Biochemist: This site mixes greasy helical surface and exposed aromatic rings with charged side chains and an open strand edge. How does a binder cover the grease without stranding the charges? The target is a GST N-terminal domain-containing protein from Phytophthora.

Target sequence: MADTTSQQPKLYIYDFCPFSCRARVALGLKKVKYNVIFMAFNDVATPTSLVGTKAAPIFVPVGESPFTESWDVVSYVDKHYGDSPHH

Starting minibinder, 94 residues: SQIEELLKALFGGEIEQSPNPEENRKFQIEGAEKMIKFLAKRKGISEKEVIERMLKYAKEIFGNPEKVKEYAKKKGISEVKAAVIMFDEAYLNN

Structural biologist: Every structure and outcome here is predicted, with no affinity measurement behind it. Initially, the binder's fifth helix lies on the target's helices, its second helix covers target F16 and P18, and its first loop follows the strand around target V36.

Biochemist: What would you expect from E14D with K34Q?

Structural biologist: Roughly unchanged predicted binding, so we keep the starting design. Loop position 14 loses its backbone hydrogen bonds to target Y34 and V36. Position 34, in helix two, gives up a salt bridge with target D15 and packing on F16. New packing by binder F11 and I15 may compensate.

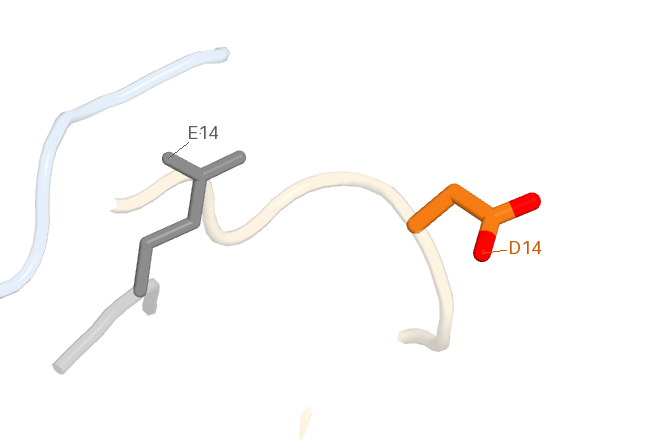
E14D, with no target residue near enough to draw; close-ups show old side chains gray, new ones orange and target residues blue. Here and below, any dashes link polar atoms that lie close in one sampled model; the text goes by what most predictions agree on, which may be fewer bonds.

Biochemist: Is my colleague right that V80K with D88L binds more poorly?

Structural biologist: Yes, far more poorly in the prediction, with no reliable placement. In helix five, V80 rests against target A26, K30 and D78, while D88 pairs with target R22. Putting a charge in that packing and removing the arginine's partner could each hurt.

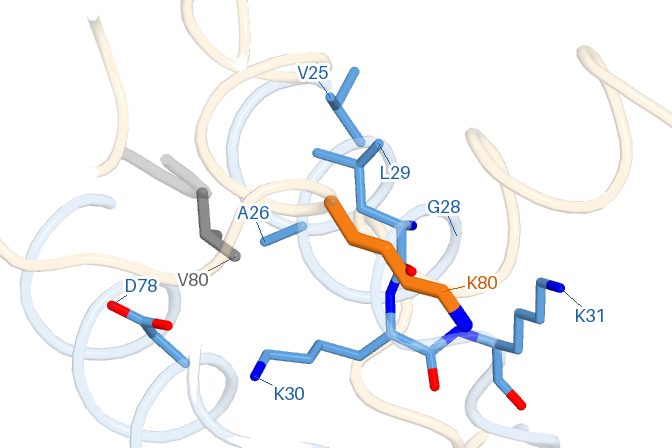
V80K overlaid on the earlier pose, near target A26, K30 and D78.

Biochemist: Would ordering F11Y with A83F give me a better binder?

Structural biologist: No, a much worse one is predicted, without a dependable pose. F11 in helix one lies on target C21 and R24, and A83 in helix five grazes target L29. The added hydroxyl or the new ring may not fit.

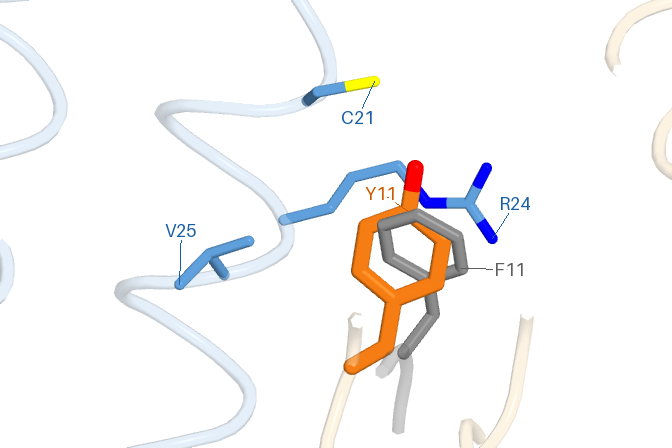
F11Y beside target C21, R24 and V25.

Biochemist: How does binding shift, if at all, with I61M?

Structural biologist: Downward, by prediction. In helix three, methionine packs against target L29, which isoleucine only brushes, while binder K81 loses its packing on target S75. The extra hydrophobic contact evidently isn't enough.

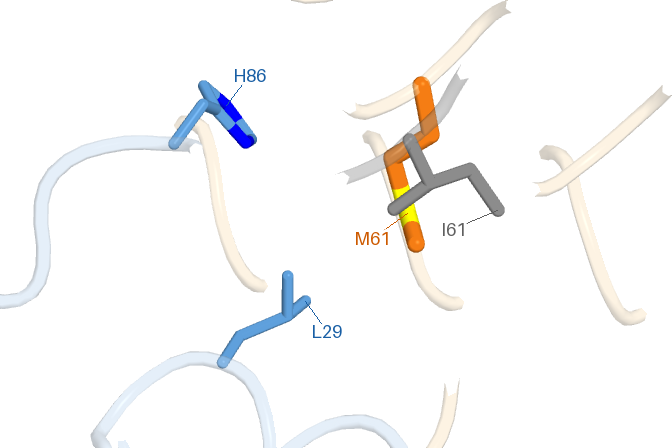
I61M near target L29 and H86.

Biochemist: What should I expect from E14L with E16W?

Structural biologist: About the same predicted binding, so neither stays. Both loop residues lose their backbone bonds to the target strand, and E16's salt bridge to target K10 goes. L14 finds target K31, and binder N24 and Q28 settle on target F38, perhaps offsetting the losses.

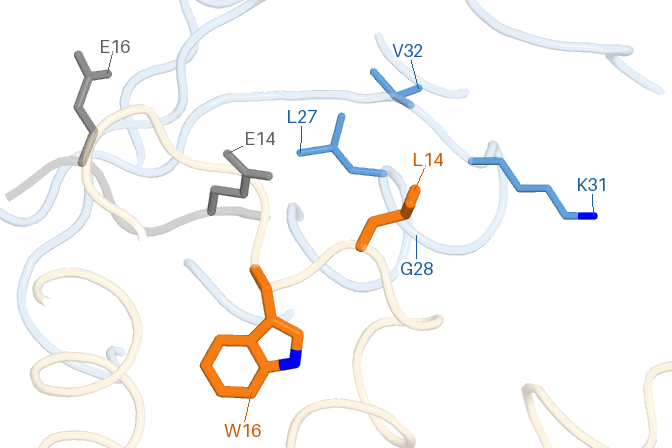
E14L with E16W, showing target L27, G28, K31 and V32.

Biochemist: My colleague thinks L10Q with M54R weakens binding. Does it?

Structural biologist: No, predicted binding strengthens, and this mutant becomes the working design. L10 in helix one only skims target R24 and V25, and neither Q10 nor R54, in helix three, holds a steady contact. Binder F11 gains target V25 and the loop rearranges, but the contacts don't clearly explain the gain.

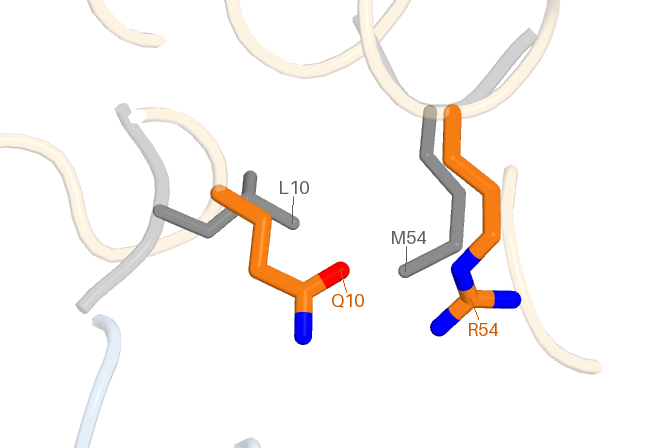
L10Q and M54R, with no target residue near enough to draw.

Biochemist: Would K34H be an improvement?

Structural biologist: No, an equivalent binder is predicted, so lysine stays. By now K34 only packs on target F16, and histidine does the same job.

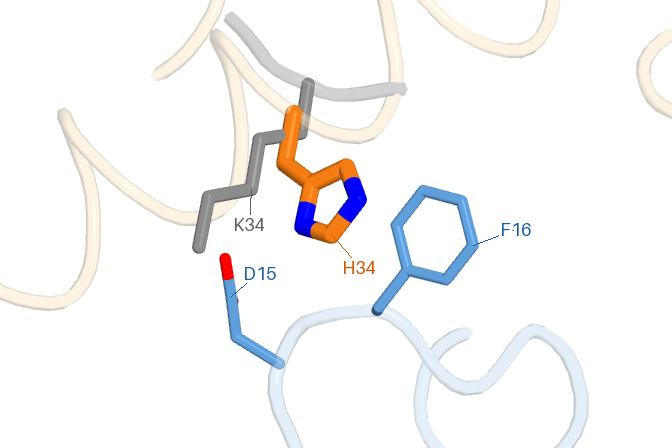
K34H beside target D15 and F16.

Biochemist: Which way does V84M move binding?

Structural biologist: Sharply downward in the prediction, leaving no trustworthy pose. V84 in helix five nestles among target R22, V25, W71 and V74. Methionine is also hydrophobic, so its greater length is the likely problem.

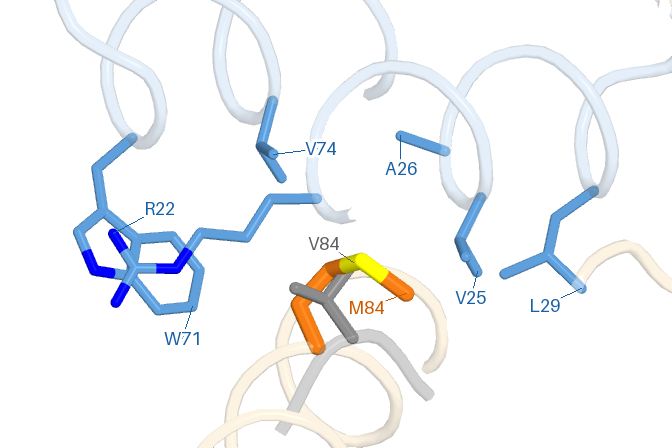
V84M among target R22, V25, W71 and V74.

Biochemist: What do you expect of D88A?

Structural biologist: Weaker predicted binding. Alanine loses both the packing and the salt bridge with target R22. Coming alone, this change suggests that the aspartate earns its place by pairing with the arginine.

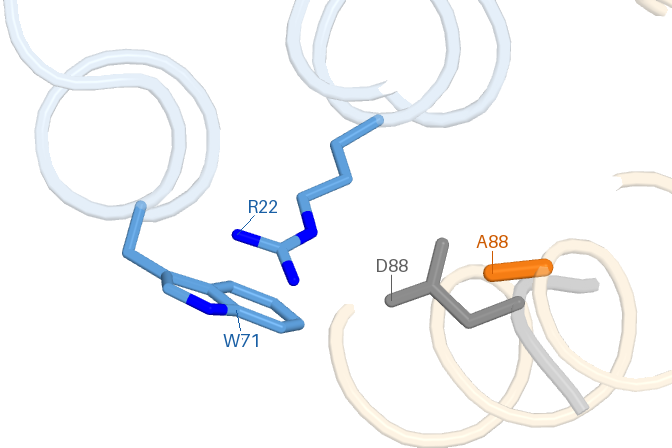
D88A near target R22 and W71.

Biochemist: Is my colleague correct that E14L with K69D binds less well?

Structural biologist: Yes, according to the prediction. Neither loop position 14 nor position 69, in helix four, steadily touches the target before or after. Binder E16 loses packing on target V36, and binder Q17 its backbone bond to Y34, so the effect may be indirect.

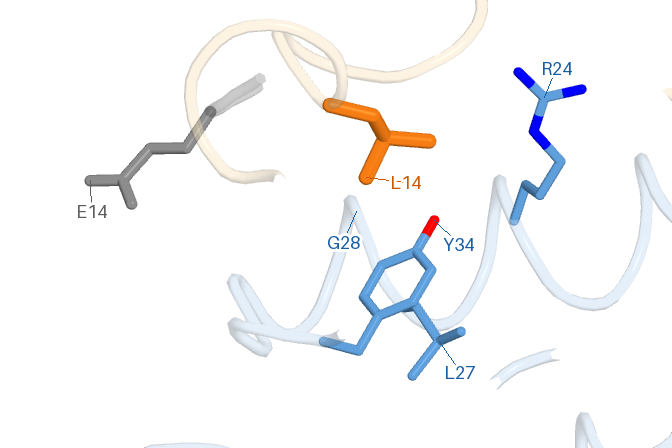
E14L with target R24, L27, G28 and Y34.

Biochemist: Would S78A with V80Y be a better order?

Structural biologist: No, it is predicted to be far worse, with no convincing pose. Binder S78, just before helix five, hydrogen-bonds to target D78, which alanine's side chain cannot do. Tyrosine may also crowd V80's spot against target A26 and D78. Either could be responsible.

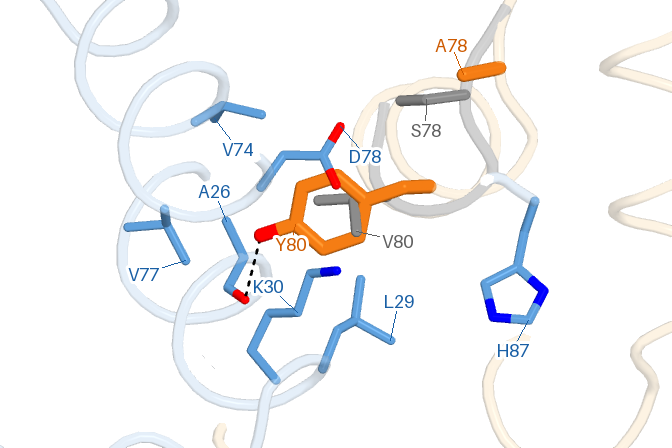
V80Y and S78A near target A26, K30 and D78.

Biochemist: How does binding respond to I51K with K59D?

Structural biologist: It shifts upward in the prediction, giving a new working design. Neither helix-three position had a steady contact. Now the pose moves and K51 lies on target F16, plausibly through its hydrocarbon stem, while D59 stays free. Binder F11 and G12 gain backbone hydrogen bonds to target Y34. Neither change can claim the credit alone.

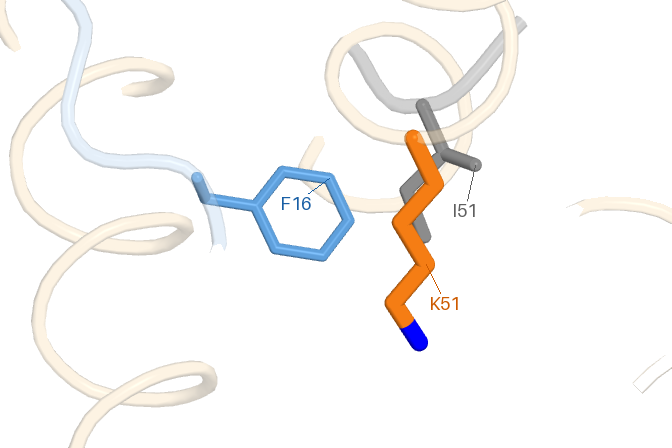
I51K beside target F16.

Biochemist: What would you expect with A32L?

Structural biologist: Weaker binding is predicted. In helix two, alanine sits against target D15, whereas leucine merely brushes F16. The pose moves again and those new bonds to target Y34 vanish, suggesting too little room for leucine.

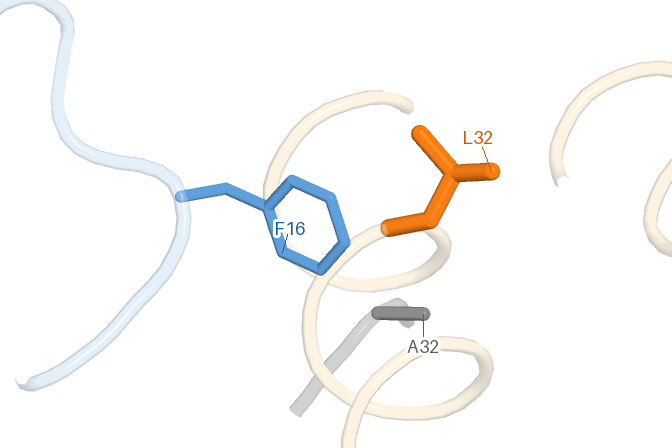
A32L near target F16.

Biochemist: My colleague suspects E16K binds more poorly. Do you agree?

Structural biologist: Yes, much more poorly, as modelled. E16 pairs with target K10, bonds to the V36 backbone and packs on I37. Lysine keeps none of this, possibly because K10 repels it. Tryptophan was tolerated here, but alongside E14L and in the earlier pose.

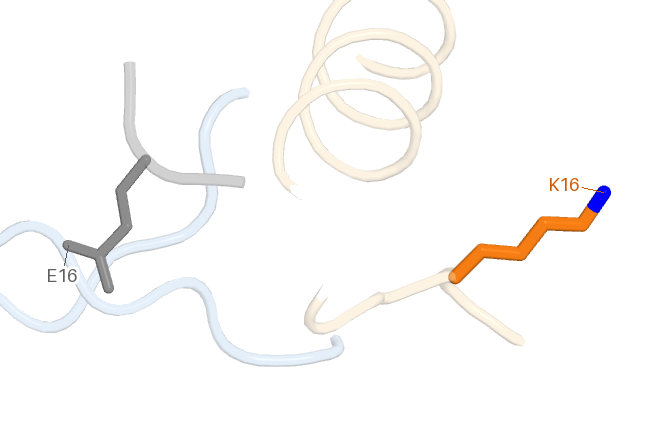
E16K, with no target residue near enough to draw.

Biochemist: Would K34H give me a better binder on this background?

Structural biologist: Yes, a better one is predicted, and it becomes the working design. K34 now only grazes target F41, while histidine packs against that ring. Binder F27 trades packing on F41 for a backbone bond to it, and binder M35 gains target Y14. The change was neutral beside F16, so its value seems to depend on the pose.

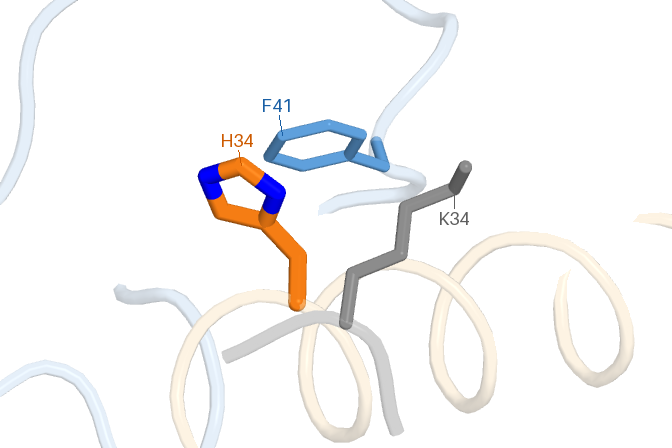
K34H beside target F41.

Biochemist: Does binding shift with F11H and R54A?

Structural biologist: Steeply downward, by prediction, and the pose becomes uncertain. F11 covers target R24 and V25, and R54 by now forms a salt bridge with target D15 and packs on F16. Histidine is more polar than phenylalanine, and alanine has neither arginine's reach nor its charge, so both are suspects.

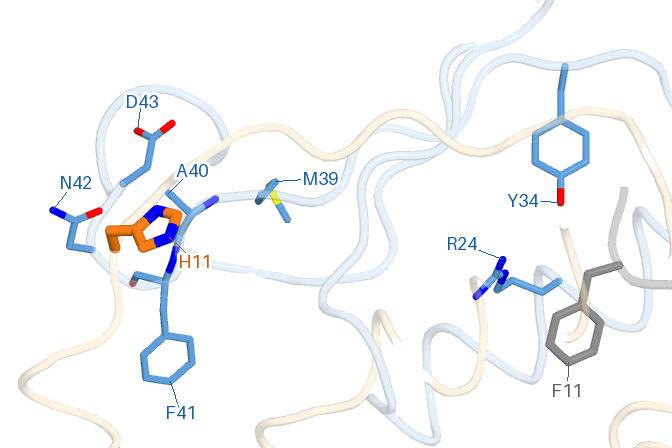
F11H overlaid on the earlier pose, with target R24, Y34 and F41.

Biochemist: What is your expectation for F11W with A32L?

Structural biologist: Much weaker predicted binding. Tryptophan keeps target R24 but loses V25 and the bond to Y34. Leucine loses alanine's contacts with target D15 and F16, and the pose moves. A32L was already unfavorable alone, so I can't isolate tryptophan's cost.

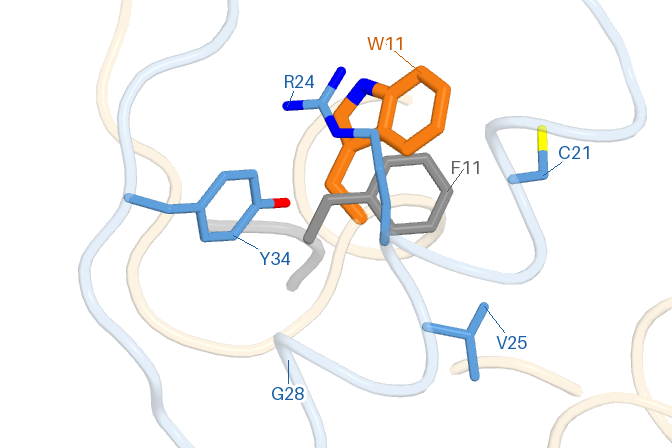
F11W near target R24, V25 and Y34.

Biochemist: Is G31E a poorer binder, as my colleague believes?

Structural biologist: Yes, far poorer in the prediction. This helix-two glycine lightly touches target D15 and F41. Glutamate reaches target F16 but brings negative charge beside D15, and binder F27 and H34 lose their hold on target F41. Repulsion and crowding are both plausible.

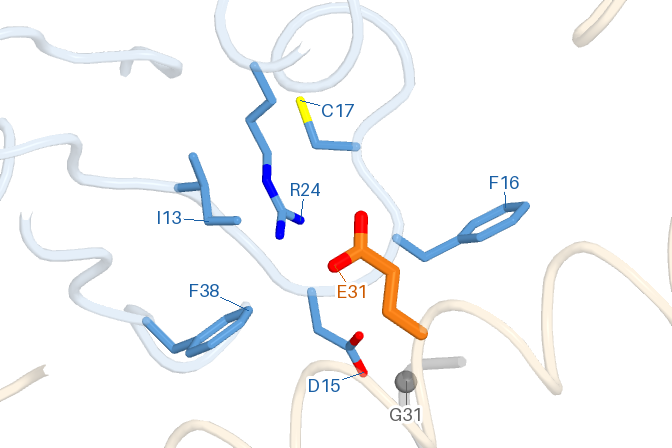
G31E near target D15, F16 and F38.

Biochemist: Would ordering E16G get me a better binder?

Structural biologist: No, a worse one is predicted. Glycine loses the salt bridge with target K10 and barely reaches V36, and binder I15 slips off target V36 and F38. The loop may need that anchor in this pose.

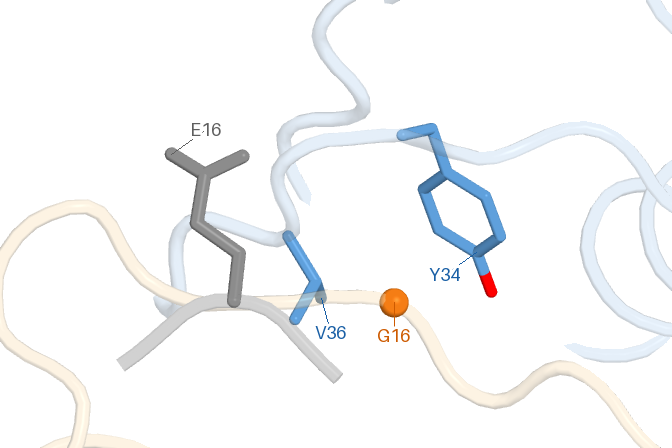
E16G near target Y34 and V36.

Biochemist: Which design comes out best overall?

Structural biologist: The one carrying L10Q, M54R, I51K, K59D and K34H. It is predicted to bind far better than the start, with a confidently modelled interface.

Final sequence: SQIEELLKAQFGGEIEQSPNPEENRKFQIEGAEHMIKFLAKRKGISEKEVKERRLKYADEIFGNPEKVKEYAKKKGISEVKAAVIMFDEAYLNN

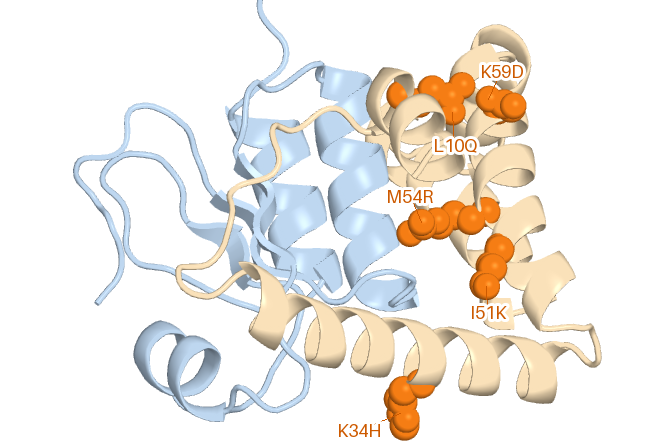
The final complex, with the target pale blue, the binder pale orange and side chains that differ from the start as orange spheres.

Biochemist: So what does this target want from a binder?

Structural biologist: The predictions favor compact hydrophobic residues against its helices, valine at binder 84 and probably at 80, with phenylalanine at 11 over target R24 and V25. They favor acidic residues at binder 88 and 16, facing target R22 and K10, and a loop whose backbone pairs with target Y34 and V36.

In the final pose, histidine at binder 34 suits target F41. Long basic side chains at 51 and 54 lie on target F16, with R54 pairing with D15, though neither is tested alone. The predictions favor keeping binder 31 and 32 small, and avoiding extra bulk at 84 or like charges beside target D15 and K10.